The target is the ImmA/IrrE family metallo-endopeptidase from Tsukamurella spumae.

Target sequence: MLLRTDEVRSAVARAMKHHRRHTASIGGADVDAVVAAVAQSEGIKISVRDAHLPLGYYGRWLRSADGSEVFEVSTGLASRDWTIAHELGHLMLRHYVDSDERGCRVDDPFAEYQAERFAALLTSRLAVARRAPRDAVFS

Starting binder: MEKLSPEDRAAEMAGYRVMDRVIANPNSLGVLAAGIAFAEKTYVEHPALNKLMRFMYRKFKGRYEELLRQQ

In silico complex, binder last:
Amino acid sequence: MLLRTDEVRSAVARAMKHHRRHTASIGGADVDAVVAAVAQSEGIKISVRDAHLPLGYYGRWLRSADGSEVFEVSTGLASRDWTIAHELGHLMLRHYVDSDERGCRVDDPFAEYQAERFAALLTSRLAVARRAPRDAVFS
Amino acid sequence: MEKLSPEDRAAEMAGYRVMDRVIANPNSLGVLAAGIAFAEKTYVEHPALNKLMRFMYRKFKGRYEELLRQQ
């Protein structure tokens, strides 16, 4: 039942390592920058786009026929970064759905739990990263 | 990522915190029992979470019974 090795923590560490490697070229410390860094480090195409999604969806992960990955986020969503981090979590943890454009593992509650943990840890790490130079001056 | 009502979303997040506690305390009958009770109550109060609550119940109850057999 239980994780002796925390797959989520390891996946977050990998994502942040990619981000640190590409900070100079990509810039920024938001979830979009991490996605770009992962794409560059792993040699895959990942795009993030705002979309008008079906009712009942905040976001989704699609895999195109050419093998590129797409994260779609509902327009105007206040939880945009969390939603993108959730979908990235599915990708980093290899939660693939067979060859359709949905990408997300809808019927696996443990996979959804893991993606939410990924989102929580990644956004926390990025919040610290965004504050480091300025907050160090004032703390 | 599927949309839930604010109340269902809050219950979902509470469920994830329960799962965190069980994973951190896998041999605690008390933590497992609390998780089972949470799943039972939430299954009734938040039907949109039935898949997650069913999963949690099965996993926690199974581990609970396994530990009782080891006594």

Nothing here is measured in a lab: every structure and every outcome is a computer prediction.

## Position 9

In the Arg9 to Gln variant, predicted binding is far weaker than in the starting design. Arg9, on the binder's first helix, forms a salt bridge with the target's Glu116. Glutamine is shorter and neutral, and the model no longer places the binder reliably, so that charge pair probably matters. The start remains the running best.

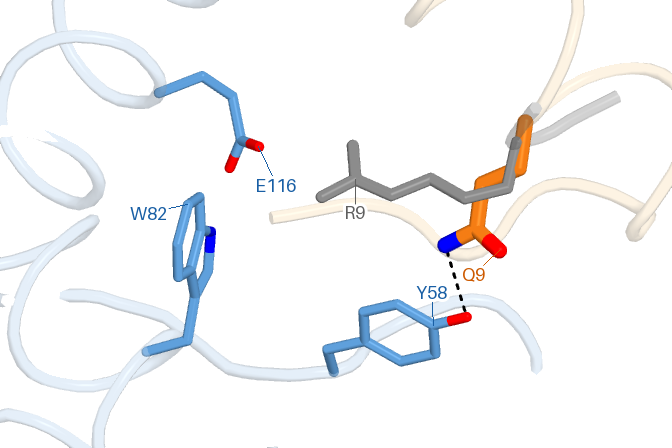
Arg9 to Gln near the target's Tyr58, Trp82 and Glu116, with the old side chain gray, the new one orange and target residues blue. Here and below, any dashes link polar atoms that lie close in one sampled model; some don't hold up in repeat predictions, and the text doesn't count them.

## Positions 22 and 26

With Val22 to Tyr and Pro26 to Thr in place, predicted binding falls. Val22, in the first helix, only grazes the target's Leu2, and loop position 26 makes no lasting contact either way. The tyrosine rests against the target's Pro109 and Glu112, but the binder now sits differently, apparently in a poorer arrangement.

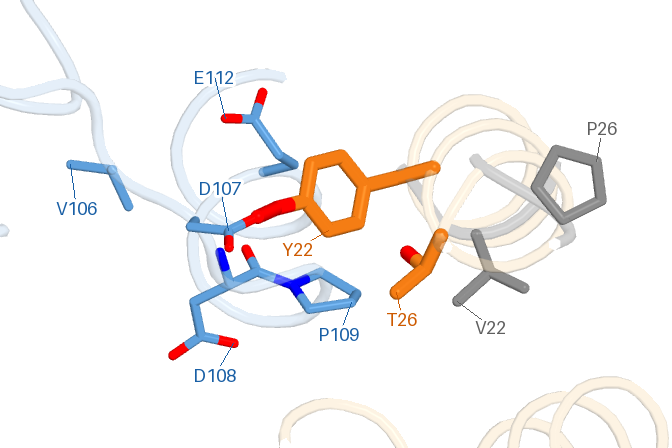
Val22 to Tyr and Pro26 to Thr near the target's Pro109 and Glu112, with the old binder overlaid on the new pose.

## Positions 3 and 9

Together, Lys3 to Met and Arg9 to Gln are predicted to weaken binding. Lys3, in the binder's opening loop, hydrogen-bonds backbone to backbone with the target's Gly56 and lies against Tyr58. The Glu116 salt bridge is sacrificed again, and the pose is uncertain. The contacts don't explain why the drop is smaller than with Gln9 alone.

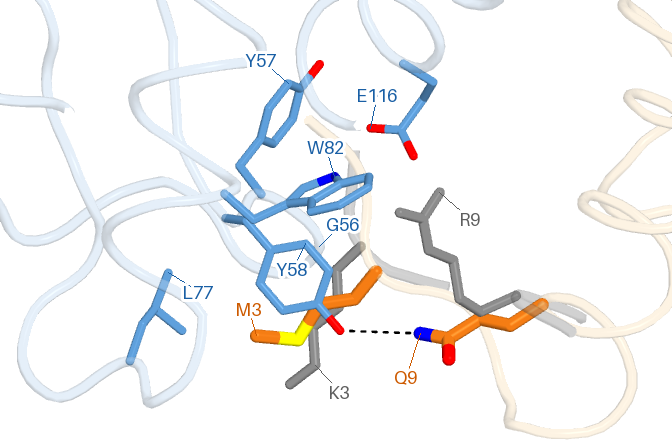
Lys3 to Met and Arg9 to Gln, with the target's Gly56, Tyr58 and Glu116.

## Position 19

In the Met19 to Trp variant, the modelled bond with the target is much weaker than in the running best. Met19 reaches from the first helix to the target's Phe110 and Tyr113. With tryptophan, no dependable pose emerges. A flexible methionine can presumably settle against those rings where a bulky, rigid indole cannot.

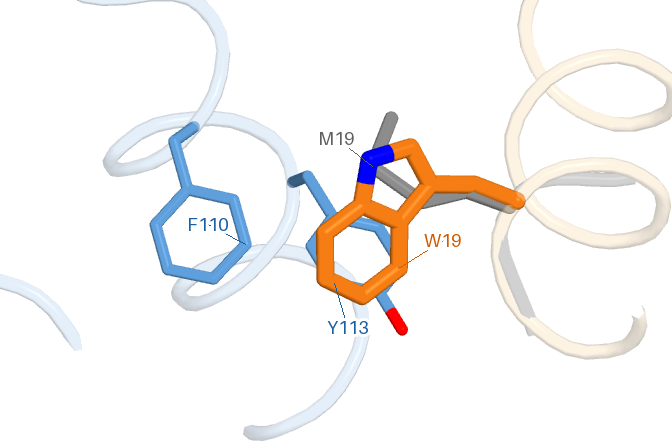
Met19 to Trp, overlaid on the earlier pose beside the target's Phe110 and Tyr113.

## Positions 1 and 60

With Met1 to Glu and Phe60 to Val in place, predicted binding falls sharply. The binder's Met1 pairs its backbone with the target's Tyr58 and Gly59, hydrogen-bonds through its backbone to Glu87, and nestles against Tyr58, Trp82, Thr83 and His86. An acid near Glu87 may be repelled, while shrinking Phe60, which has no stable target contact, could loosen the binder's fold. The pose becomes unreliable.

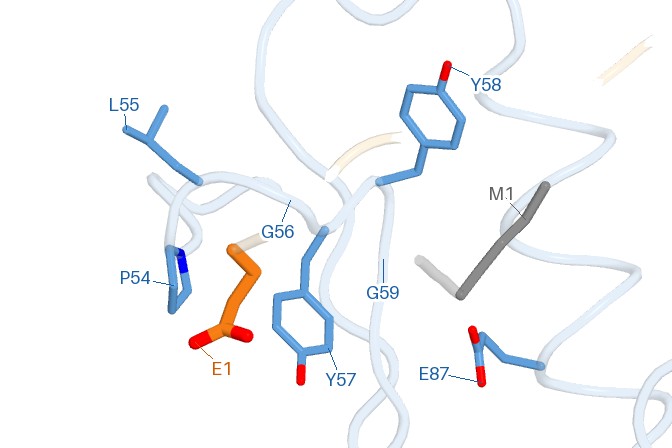
Met1 to Glu, overlaid on the earlier pose near the target's Tyr58, Gly59 and Glu87.

## Positions 2 and 24

Glu2 to Lys and Ala24 to Glu are predicted to strengthen binding. Glu2 only brushes the target's Gly56, Tyr57 and Tyr58, whereas lysine lays its long chain against Tyr57. Position 24 stays off the interface, and the binder's Glu12 ends up near the like-charged Glu116 of the target. The tyrosine contact plausibly helps, though neither swap is tested alone. Both carry forward into the new running best.

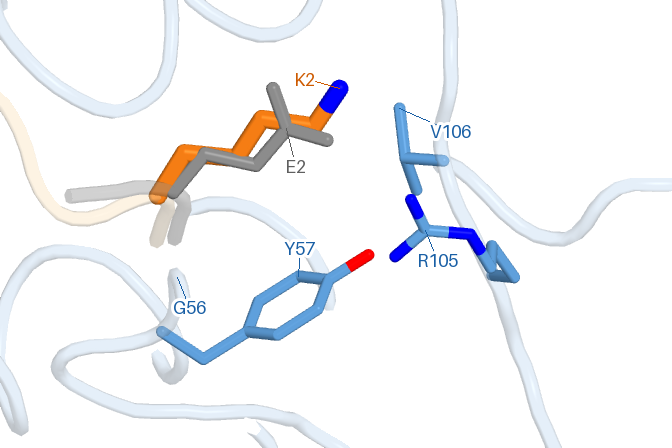
Glu2 to Lys beside the target's Gly56 and Tyr57.

## Positions 59 and 63

In the variant with Lys59 to Ala and Arg63 to Tyr, predicted binding is far weaker than in the running best. Both residues sit on the binder's third helix, lightly touching the target's Leu2 and Met1 respectively. The model can no longer settle on a pose, and such faint contacts don't explain so large a loss.

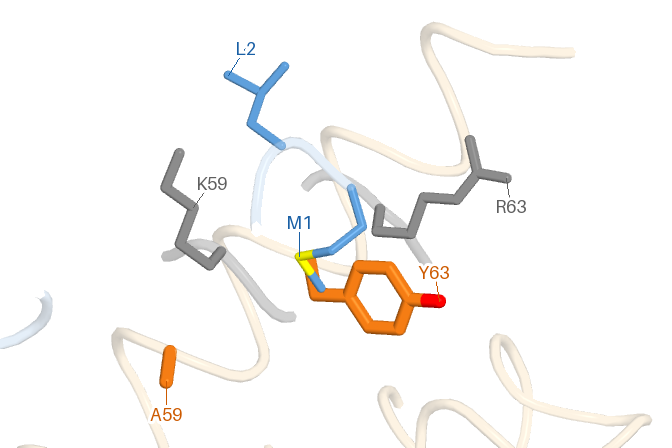
Lys59 to Ala and Arg63 to Tyr, overlaid on the earlier pose by the target's Met1 and Leu2.

## Positions 2, 52 and 55

With Lys2 to Leu, Leu52 to Ile and Phe55 to Leu in place, expected binding falls steeply. Lys2 lies against the target's Tyr57. On the third helix, Leu52 skims the target's Pro109, and Phe55 covers Pro109 and Phe110. The new placement is uncertain. Losing an aromatic face against two rings may hurt, but any of the three swaps could contribute.

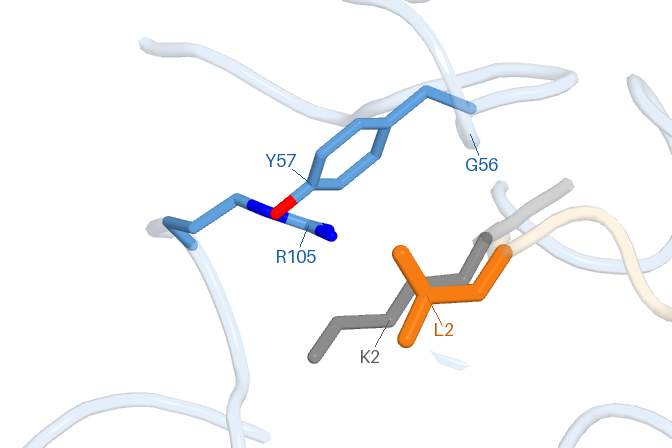
Lys2 to Leu near the target's Gly56, Tyr57 and Arg105.

## Positions 1, 51 and 60

Met1 to Lys, Lys51 to Arg and Phe60 to Trp are together predicted to weaken binding. Lys1 keeps the backbone hydrogen bonds but loses the target's Trp82 and Thr83. Arg51, on the third helix, retains the salt bridge to the target's Asp107 and adds a bond to its backbone, yet gives up Pro109. Position 60 still makes no lasting contact. The lost packing seems to outweigh the extra hydrogen bond.

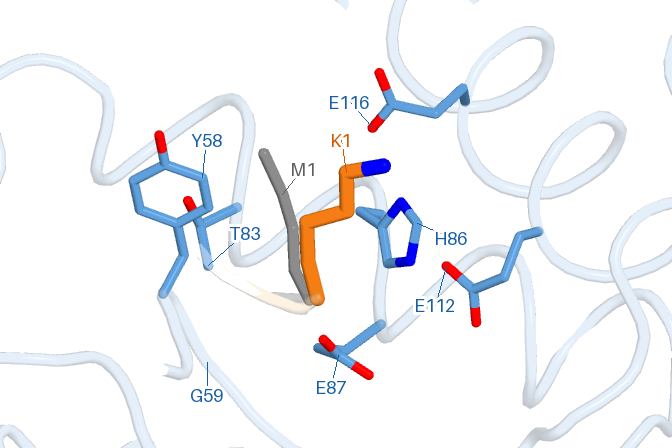
Met1 to Lys among the target's Tyr58, Thr83, His86 and Glu87.

## Positions 9, 16 and 52

In the variant with Arg9 to Asn, Tyr16 to Met and Leu52 to Phe, the modelled bond is much weaker than in the running best. Asparagine cannot form the salt bridge to the target's Glu116, and methionine removes a first-helix ring that leans on the target's Tyr113 and Glu116. Position 52 gains bulk too. No trustworthy pose remains, and the lost charge alone might account for that.

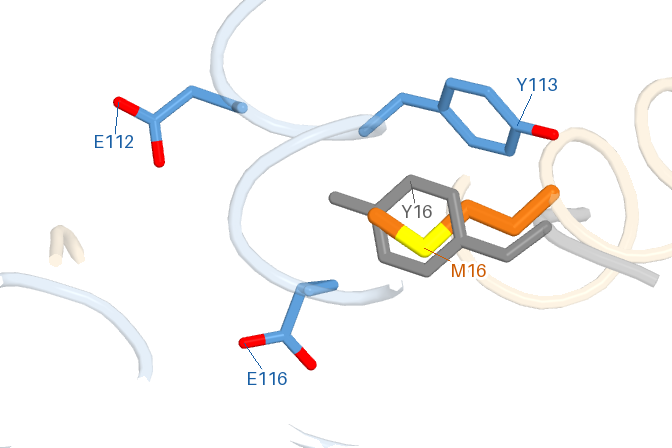
Tyr16 to Met beside the target's Glu112, Tyr113 and Glu116.

## Positions 1, 13 and 55

With Met1 to Val, Met13 to Asn and Phe55 to Asn in place, predicted binding plunges. Valine probably lacks methionine's reach toward the target's Trp82, and polar Asn55 is a poor match for its Pro109 and Phe110. Met13, in the first helix, only grazes the target's Glu116. With the pose in doubt, we cannot separate these effects.

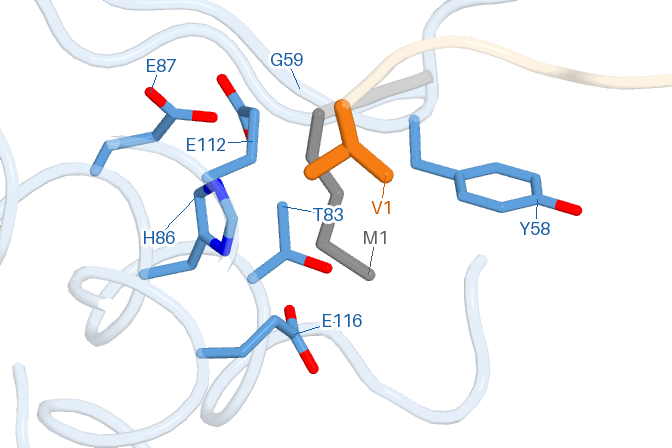
Met1 to Val near the target's Tyr58, Thr83 and His86.

## Positions 9, 26 and 63

Arg9 to Asp, Pro26 to Arg and Arg63 to Ile are predicted to weaken binding greatly. Pro26 and Arg63 make little or no contact, but Asp9 puts a negative charge where arginine pairs with the target's Glu116. The binder finds no reliable placement, as in every variant so far that replaces Arg9.

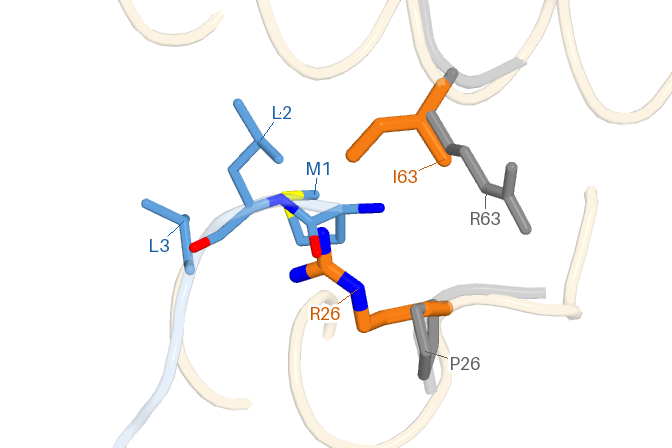
Pro26 to Arg and Arg63 to Ile, overlaid on the earlier pose near the target's Met1, Leu2 and Leu3.

## Positions 1, 20 and 60

In the variant with Met1 to Phe, Asp20 to Gln and Phe60 to Tyr, predicted binding is far weaker than in the running best. Phe1 keeps methionine's contacts and adds the target's Glu116, while position 60 stays clear of the target. Gln20, in the first helix, preserves a hydrogen bond to the target's Tyr113 but loses the salt bridge to Arg117. The binder's Met19 and Ile23 also part from the target's Leu3, and Ile23 from Thr5. These first-helix losses are a plausible cause.

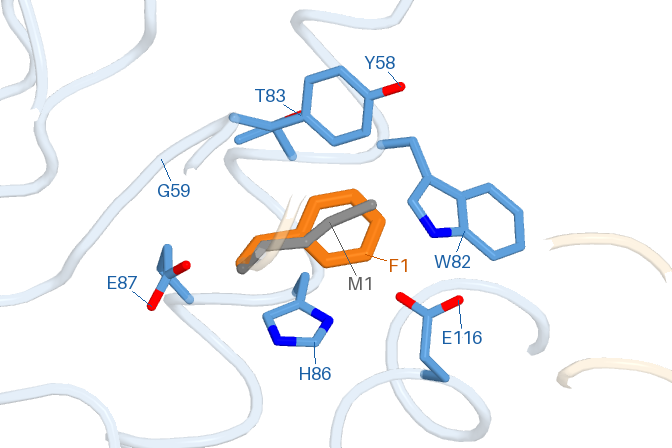
Met1 to Phe among the target's Tyr58, Trp82, His86 and Glu116.

## Positions 16, 51 and 55

With Tyr16 to Asp, Lys51 to Asp and Phe55 to Tyr in place, expected binding falls a long way. The new acids replace residues that face the target's Glu116 and Asp107, inviting repulsion, and Tyr55 brings a hydroxyl to a nonpolar patch. The pose is unresolved, so these explanations are tentative.

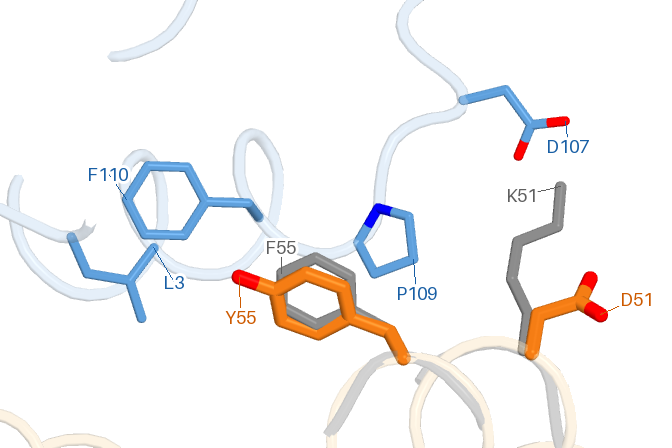
Lys51 to Asp and Phe55 to Tyr, overlaid on the earlier pose by the target's Asp107, Pro109 and Phe110.

## Position 59

Lys59 to Ala alone is predicted to leave binding about unchanged. Its light touch on the target's Leu2 disappears, evidently at little cost. The running best keeps its lysine.

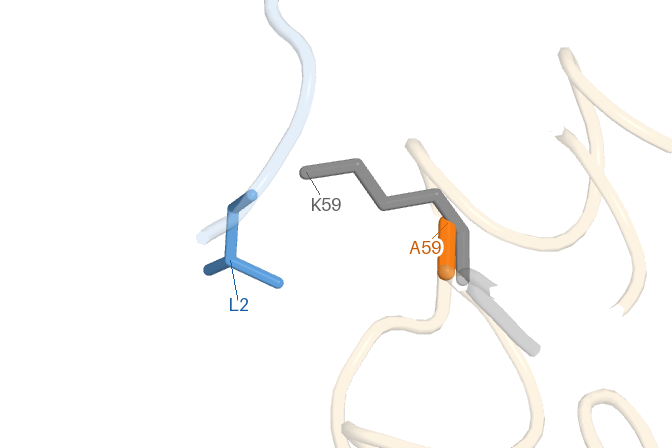
Lys59 to Ala near the target's Leu2.

## Position 63

In the Arg63 to Tyr variant, the modelled bond is stronger than in the running best. Arginine only brushes the target's Met1. Tyrosine lies against the target's Met1, Leu2 and Leu3 and hydrogen-bonds to the backbone of Met1 and Leu3, although the binder's Met19 loses Leu3. A ring with a polar tip seems well suited to this greasy loop with its available backbone. Tyr63 joins the running best. The contacts don't explain why pairing it with Ala59 fares so poorly.

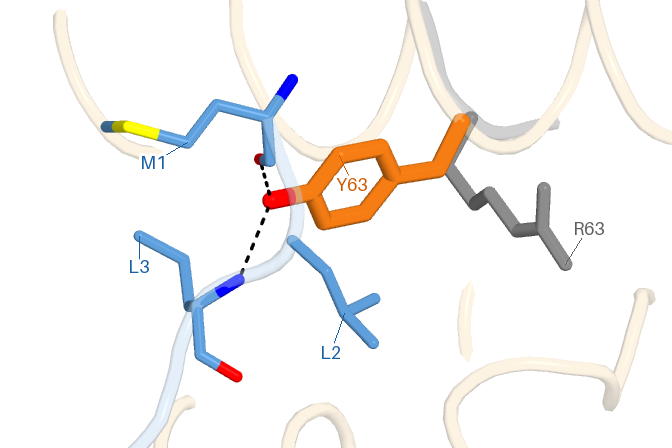
Arg63 to Tyr against the target's Met1, Leu2 and Leu3.

## Positions 13, 29 and 48

With Met13 to Gln, Leu29 to Ser and Ala48 to Asp in place, predicted binding rises. Where methionine only grazes the target's Glu116, glutamine's amide hydrogen-bonds to it. Position 29, in the second helix, and position 48, in a loop, make no stable target contact before or after. The new bond is the likeliest reason, though it is not isolated. All three swaps carry forward.

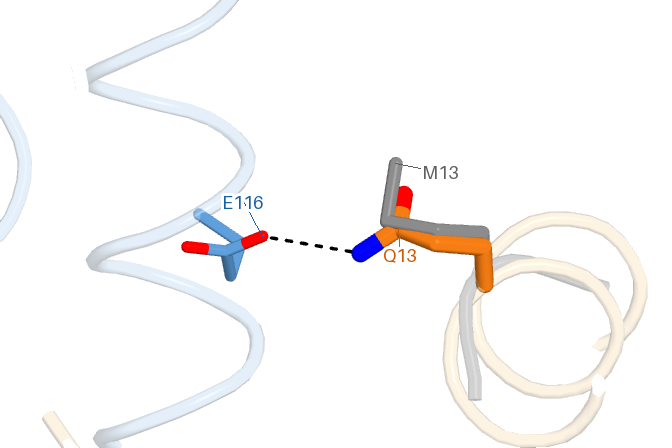
Met13 to Gln beside the target's Glu116.

## What this target wants

That last variant is the overall best, predicted to bind far better than the start, with a confidently modelled interface. It carries Glu2 to Lys, Met13 to Gln, Ala24 to Glu, Leu29 to Ser, Ala48 to Asp and Arg63 to Tyr.

Final binder: MKKLSPEDRAAEQAGYRVMDRVIENPNSSGVLAAGIAFAEKTYVEHPDLNKLMRFMYRKFKGYYEELLRQQ

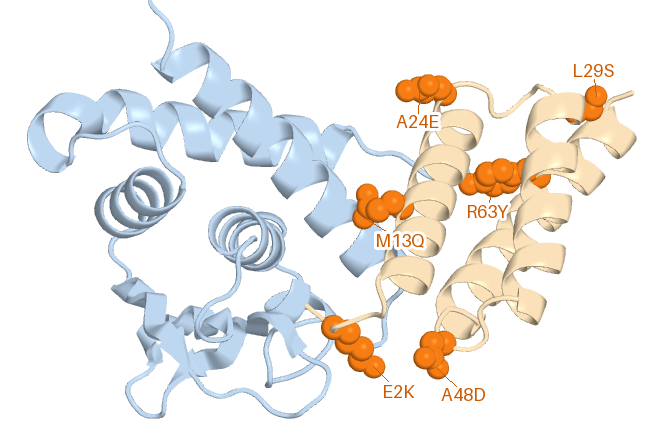
The whole final complex, with the target pale blue, the binder pale orange and the changed side chains as orange spheres.

The predictions favor an opening loop that pairs its backbone with the target's Gly56, Tyr58 and Gly59. Here the binder's Met1 reaches the target's Trp82, Thr83 and His86, and Lys2 lies on Tyr57.

On the first helix, they favor a positive Arg9 and a hydrogen-bonding Gln13 facing the target's Glu116, and an acidic Asp20 facing Arg117. Aromatic Tyr16, flexible Met19 and nonpolar Ile23 surround the target's Tyr113.

On the third helix, they favor a positive Lys51 for the target's Asp107, an aromatic Phe55 for Pro109 and Phe110, and Tyr63 for the target's N-terminal loop.

Single swaps argue against neutralizing Arg9 or putting tryptophan at position 19. Combined swaps suggest, less firmly, avoiding acids at binder positions 1, 9, 16 and 51, and keeping the charge at 20 and the ring at 55. Finally, avoid assuming that swaps add up: Ala59 and Tyr63 are each tolerated or helpful alone, yet together they are predicted to weaken binding severely.